Biochemist: The target is the serine-protein kinase RsbW from Thermotogota, possibly just one domain of it: MTERLSIEFNAIIDHVRVIRGALRSFLRSKEINATQVFDTELALSEAVVNVIKHTYRFEPTQTVYLTILWEPEERACTFLLEDSGKTVSPEKMLSRDLDDLKDHGLGVYIIKSLMDEVTYSPREDGSGNRLTMKKRFRP

The starting binder is a nanobody: EVQLVESGGGLVQPGGSLRLSCAASGGISSDDVFGWFRQAPGKEREFVAAISLKGGPTAYADSVKGRFTISADNSKNTAYLQMNSLKPEDTAVYYCAKDNDDYNEDWGQGTLVTVSS

The predicted pose of the binder on its target:
Amino acid sequence: MTERLSIEFNAIIDHVRVIRGALRSFLRSKEINATQVFDTELALSEAVVNVIKHTYRFEPTQTVYLTILWEPEERACTFLLEDSGKTVSPEKMLSRDLDDLKDHGLGVYIIKSLMDEVTYSPREDGSGNRLTMKKRFRP
Amino acid sequence: EVQLVESGGGLVQPGGSLRLSCAASGGISSDDVFGWFRQAPGKEREFVAAISLKGGPTAYADSVKGRFTISADNSKNTAYLQMNSLKPEDTAVYYCAKDNDDYNEDWGQGTLVTVSS
Repeated sequence: MTERLSIEFNAIIDHVRVIRGALRSFLRSKEINATQVFDTELALSEAVVNVIKHTYRFEPTQTVYLTILWEPEERACTFLLEDSGKTVSPEKMLSRDLDDLKDHGLGVYIIKSLMDEVTYSPREDGSGNRLTMKKRFRP
Repeated sequence: EVQLVESGGGLVQPGGSLRLSCAASGGISSDDVFGWFRQAPGKEREFVAAISLKGGPTAYADSVKGRFTISADNSKNTAYLQMNSLKPEDTAVYYCAKDNDDYNEDWGQGTLVTVSS
């Protein structure tokens, strides 16, 4: 059965620590080994930091939306990280938007390396952006 | 302000080994994460390895797992990358980077590693 965990929080950098803890507990409950747990924590925390730091410019009243989907048959997590920042056309987001973010610190390189799939897109309602990341875990 | 200085690059034959060092000057925190990244000619910069100075968890890109080992000596403010079983595909400029308090990052100047017979 697909499982879903949704977390909504203000764009306060100290919340990254809370999100890492929640993710760690979630993945440990799926018997994911410590190495893969840290890989996932590192990538997700960098993605959240990019939203707080670069999209929201540390404005604490902004809201970050994180959805974690667990697919037990595939042993995979999908992360939907959404913001209320300025959107761009879908064509621009799909073609070069991840590469255009490479100057936003270490996170882009880490996310691309540690996640199996990474996609930027507009949120369905047009109110911001969505970063979709997927990780498949090895036994 | 933190300065990062990489060293240890050079020319090595396939199957050989090199050890890279990254010395940090200025203030560092036990919460810092050190990372190694690389950029091959004509390619984009990519992640290689990272280590958390708190507790020492490590992460590696799949392409280097089992061959590269990242470590740190907190007393010397230095991170290391031991590179074994080197392949021509590992040829790149290797960059050290550190993620500071409040997730500001610092980058080194890079050190060239060439793997060629």

How does it sit?

Structural biologist: Against a mostly helical surface. Nothing here is measured in a lab: the structures are computed, and each effect is judged by how a structure prediction model rates the interface. Numbering runs sequentially along each chain, without an antibody scheme.

The binder's framework residues Phe37, Arg45, Phe47 and Trp107 cover a hydrophobic patch formed by the target's Leu106, Tyr109, Ile110 and Leu114. In CDR2, Ser52, Pro57 and Ala59 gather around the target's Phe38. In CDR3, Tyr103 rests against the target's Ile13 and Val49, while its backbone, Asn104 and Glu105 make polar contacts with the target's Lys53. The binder's Asp99 lies near another acid, the target's Glu46.

Biochemist: With that as the working design, what is the expected affinity change for the T58M mutant?

Structural biologist: A decrease. The binder's Thr58, in CDR2, only grazes the target's Phe38 and Asp39. With methionine, the model cannot place the binder confidently, so there are no new contacts to read. Threonine may matter more for the loop's shape than for anything it touches.

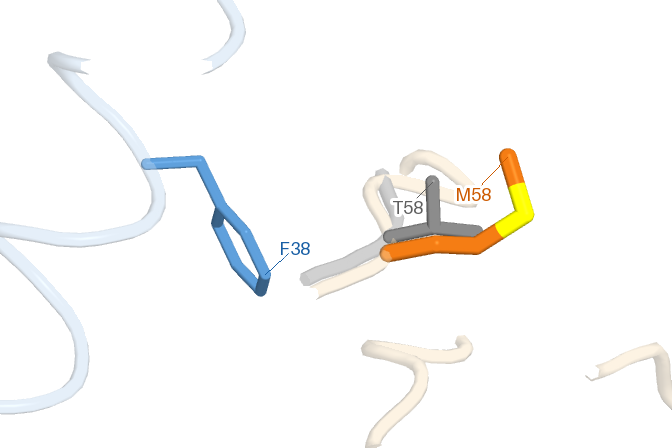
T58M near the target's Phe38, with the old side chain gray, the new one orange and target residues blue. The close-ups each come from a single predicted structure, whose polar contacts are dashed; only those that persist from model to model count as bonds in the text.

Biochemist: Does N104K reduce predicted binding?

Structural biologist: No, it holds. Asn104 in CDR3 hydrogen-bonds to the target's Lys53, whereas lysine hardly reaches it. Elsewhere, the binder's Ala59 picks up contact with the target's Leu114. The hydrogen bond seems dispensable, but with no gain, the working design keeps asparagine.

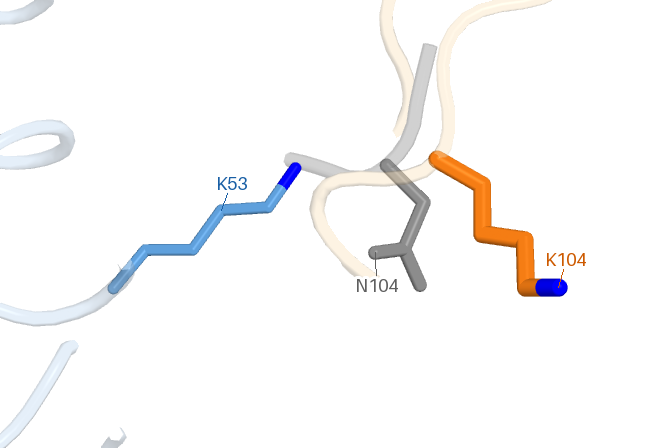
N104K beside the target's Lys53.

Biochemist: True or false: the P57V mutant is predicted to outperform the working design.

Structural biologist: False, it underperforms. Pro57 in CDR2 lies against the target's Phe38, and the valine mutant has no reliable placement. Valine is hydrophobic too, so I suspect proline's ring supplies a backbone constraint or a close fit that valine cannot.

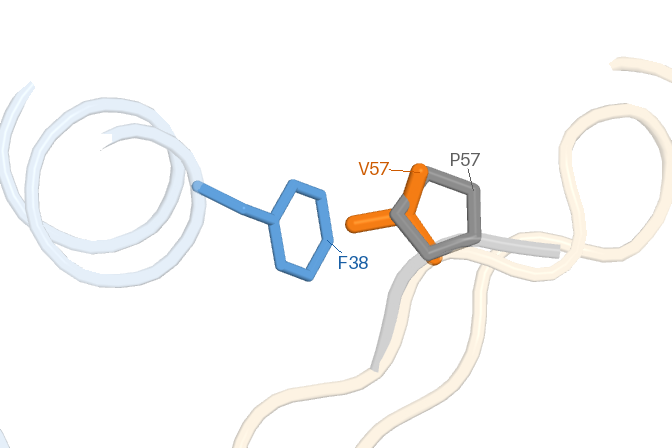
P57V laid onto the earlier design's pose, with the target's Phe38.

Biochemist: Which way does the predicted affinity move with A59F?

Structural biologist: Sharply downward. Ala59 in CDR2 tucks its methyl group against the target's Phe38. With phenylalanine, the model finds no convincing arrangement. Pairing two aromatic rings sounds attractive, but there is probably too little room here.

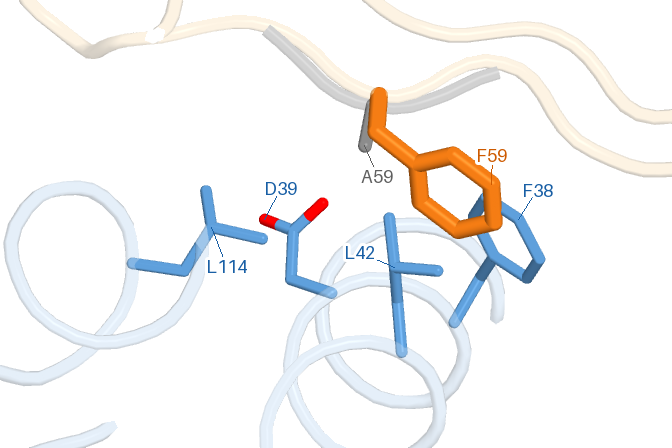
A59F laid onto the earlier design's pose, with the target's Phe38, Asp39, Leu42 and Leu114.

Biochemist: What change in affinity is expected for T58Y?

Structural biologist: A large decrease. The binder again gives up threonine's glancing contact with the target's Phe38 and Asp39, and again its placement becomes uncertain. Both replacements are larger than threonine and lack its beta branch, so either bulk or altered backbone preference could be responsible.

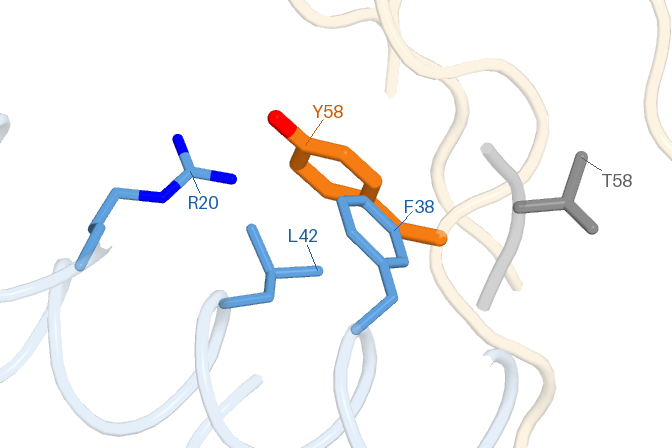
T58Y laid onto the earlier design's pose, with the target's Arg20, Phe38 and Leu42.

Biochemist: Does the charge reversal E105K weaken modelled binding?

Structural biologist: No, it stays about level. Glu105 in CDR3 forms a salt bridge with the target's Lys53 and leans on its Leu106. Lysine keeps the Leu106 contact and hydrogen-bonds to the backbone of the target's Leu101 and His104. The binder adopts a different pose, however, so this doesn't show that the two side chains are interchangeable in the original one. Glutamate stays.

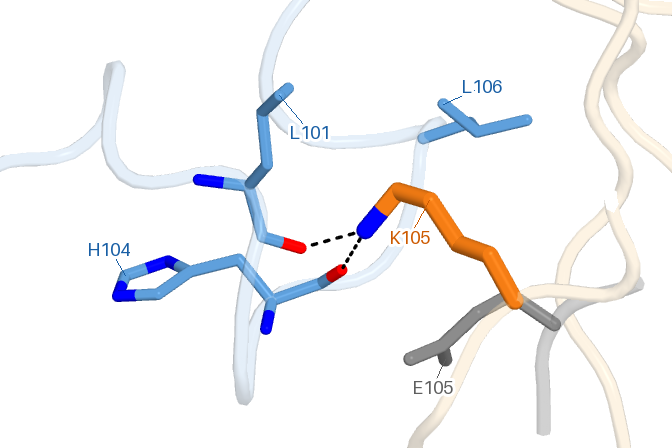
E105K with the old binder laid onto the new pose, showing the target's Leu101, His104 and Leu106.

Biochemist: True or false: S52V should bind better than the working design.

Structural biologist: False, the predictions tie. Serine and valine at this CDR2 position both contact the target's Phe38. Either small side chain appears to fit, and the extra hydrophobicity brings no evident benefit.

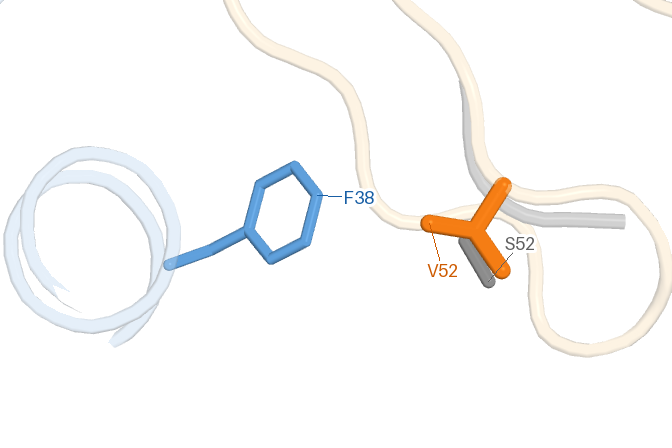
S52V beside the target's Phe38.

Biochemist: Where does D102S take the computed affinity?

Structural biologist: Essentially nowhere. Asp102 in CDR3 just brushes the target's Phe58, and serine makes no consistent contact. The salt bridge from the binder's Glu105 to the target's Lys53 also disappears, which suggests that it contributes little. The working design is still the starting sequence.

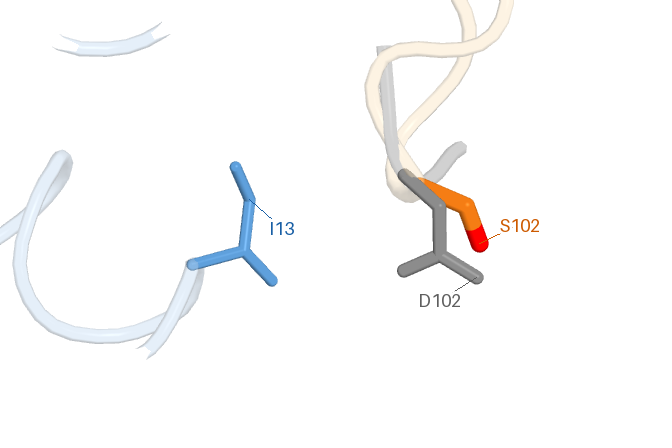
D102S with the target's Ile13.

Biochemist: What is the expected affinity change for A59S?

Structural biologist: An increase. Serine retains alanine's contact with the target's Phe38 and adds a hydrogen bond to the neighboring Asp39. A hydroxyl seems small enough to fit where a phenyl ring does not, and it is a good donor for a carboxylate. Ser59 joins the working design.

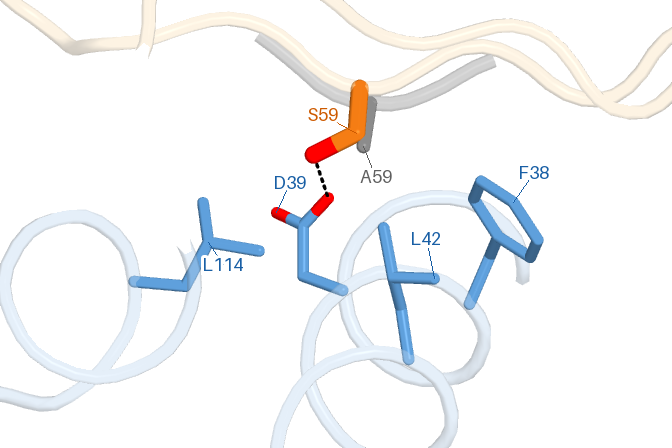
A59S among the target's Phe38, Asp39, Leu42 and Leu114.

Biochemist: Does adding D31E reduce predicted binding?

Structural biologist: No, it holds steady. In the working design, Asp31 of CDR1 forms a salt bridge with the target's Arg17, while the longer glutamate scarcely touches it. That ion pair apparently adds little, as is common for those exposed to water. Aspartate remains.

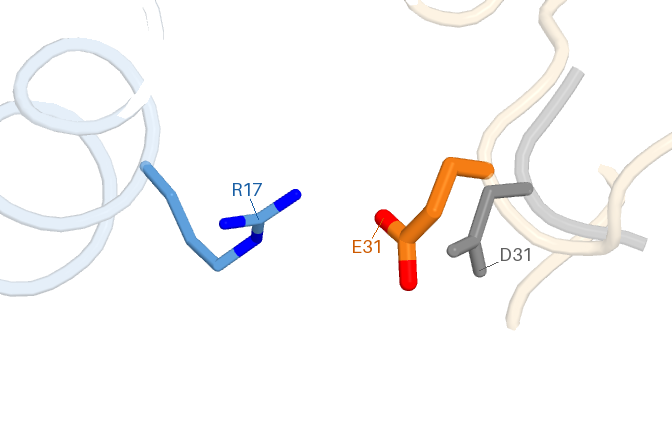
D31E near the target's Arg17.

Biochemist: True or false: the Y103K mutant is expected to beat the working design.

Structural biologist: False, it falls short. Tyr103 in CDR3 spreads over the target's Ile13, Val16 and Val49, and its backbone hydrogen-bonds to the target's Lys53. Lysine keeps only a faint touch on Val49, and the binder shifts. Its Val33 now meets the target's Phe38, but its Asp99 and Glu105 lose their packing against the target's Leu106 and Gly105, respectively. A flexible, charged chain is probably a poor substitute for a broad ring on this hydrophobic surface.

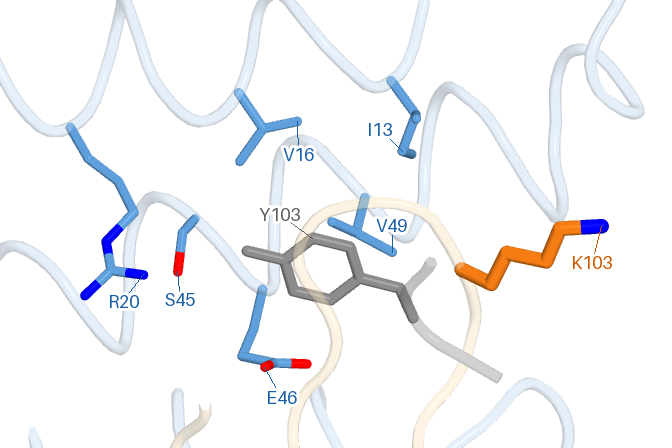
Y103K with the target's Ile13, Val16, Arg20, Ser45, Glu46 and Val49.

Biochemist: Which direction does the modelled affinity move with V33L?

Structural biologist: Upward. Val33 in CDR1 has no lasting contact with the target, but leucine reaches the target's Leu42. The longer side chain plausibly closes a gap and buries more hydrophobic surface. The working design now carries V33L+A59S.

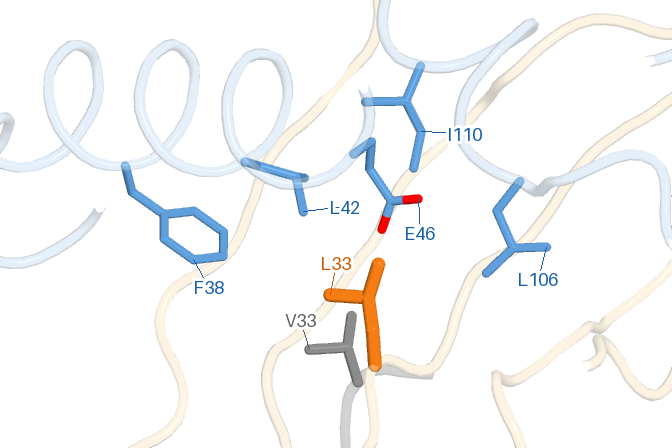
V33L with the target's Phe38, Leu42, Glu46, Leu106 and Ile110.

Biochemist: What should E105M do to the affinity?

Structural biologist: The prediction is a large decrease. In the current design, the binder's Glu105 nestles against the target's Gly105 and Leu106 and hydrogen-bonds to the Leu106 backbone. Methionine keeps only the packing against Leu106, and the binder's Trp107 loses touch with the target's Tyr109. Glutamate and the earlier lysine both hydrogen-bond to this stretch of target backbone, so that ability may matter more than the sign of the charge.

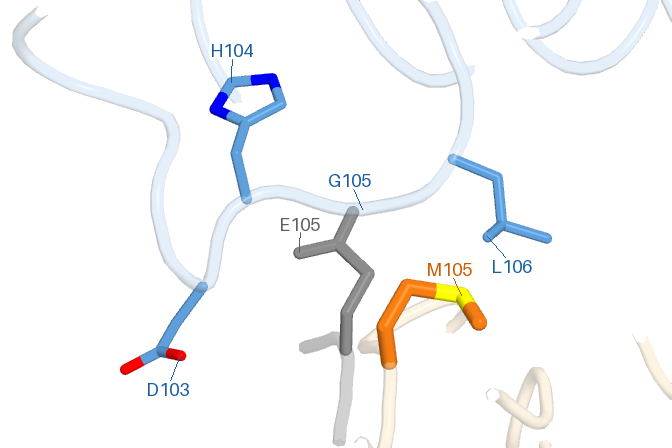
E105M beside the target's Asp103, His104, Gly105 and Leu106.

Biochemist: Does Y103S reduce computed binding?

Structural biologist: Yes, greatly. The binder's Tyr103 here packs against the target's Ile13 and Lys53, with its backbone hydrogen bond to Lys53. Serine manages only a marginal contact with Lys53. As with lysine, even the backbone bond goes, suggesting that the ring both covers the target and positions the loop. Tyrosine stays.

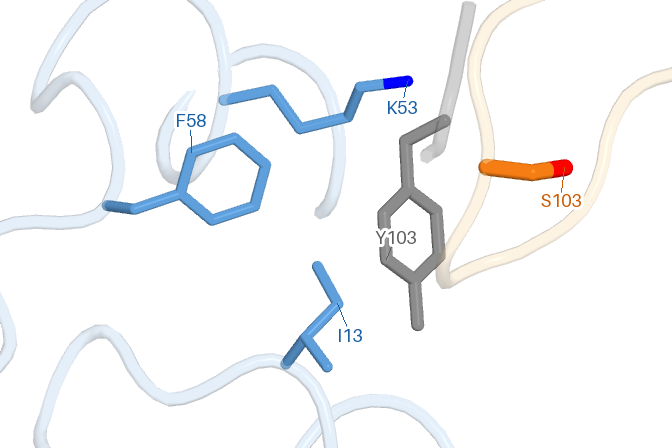
Y103S with the target's Ile13, Lys53 and Phe58.

Biochemist: True or false: D99E is predicted to outperform the working design.

Structural biologist: True, and by a wide margin. Yet aspartate and glutamate at this CDR3 position both pack against the target's Leu106 and sit near its like-charged Glu46, so the contacts don't explain the gain. The extra methylene might let the carboxylate settle more comfortably, but that is conjecture. Glu99 is carried forward.

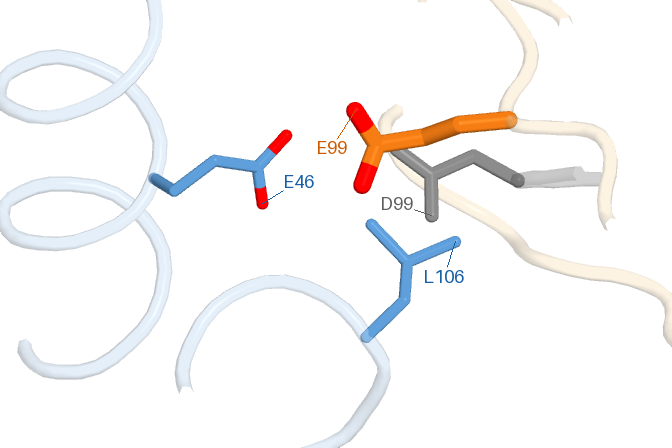
D99E with the target's Glu46 and Leu106.

Biochemist: Which way does the expected affinity go with S59R?

Structural biologist: Steeply downward. Arginine trades serine's contact with the target's Phe38 and hydrogen bond to Asp39 for a salt bridge with Asp39 and packing against Leu114. Meanwhile, the binder's Phe37 and Phe47 both lose the target's Ile110, Phe47 also loses Leu114, and the binder's Lys54 comes close to the target's like-charged Arg20. As with phenylalanine, size is the likely problem: arginine seems to gain its salt bridge by prying the framework off the hydrophobic patch. Serine stays.

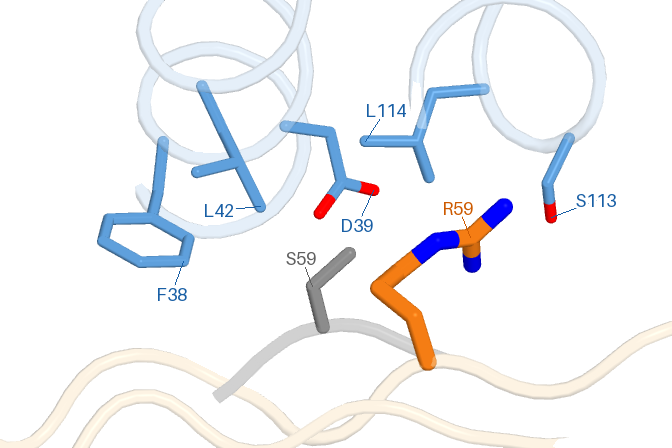
S59R among the target's Phe38, Asp39, Leu42, Ser113 and Leu114.

Biochemist: Which design comes out best overall?

Structural biologist: The V33L+A59S+D99E mutant, which has a confidently modelled interface and is predicted to bind far better than the starting design: EVQLVESGGGLVQPGGSLRLSCAASGGISSDDLFGWFRQAPGKEREFVAAISLKGGPTSYADSVKGRFTISADNSKNTAYLQMNSLKPEDTAVYYCAKENDDYNEDWGQGTLVTVSS

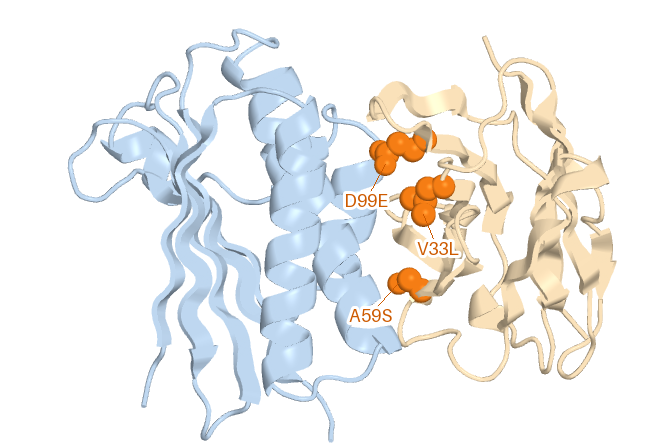
The whole final complex, with the target pale blue, the binder pale orange and the side chains that differ from the start as orange spheres.

Biochemist: So what does this target want from a binder?

Structural biologist: The predictions favor keeping the target's Leu106, Tyr109, Ile110 and Leu114 covered by the binder's Phe37, Arg45, Phe47 and Trp107, although those framework residues are not themselves varied here. Around the target's Phe38, they favor a compact CDR2, with a small residue at 52, Pro57, Thr58, and Ser59 to hydrogen-bond to the target's Asp39. Leucine at binder position 33 supplies the reach to the target's Leu42.

In CDR3, they favor tyrosine at 103 over the target's Ile13, Val16 and Val49, glutamate over aspartate at 99, and a side chain at 105 that can hydrogen-bond to the target's backbone near Leu106. Binder positions 31, 102 and 104 tolerate the replacements tried. The predictions argue against bulk at 58 or 59, losing the ring at 57 or 103, a purely hydrophobic side chain at 105, and gaining a salt bridge at the expense of the framework's hydrophobic packing.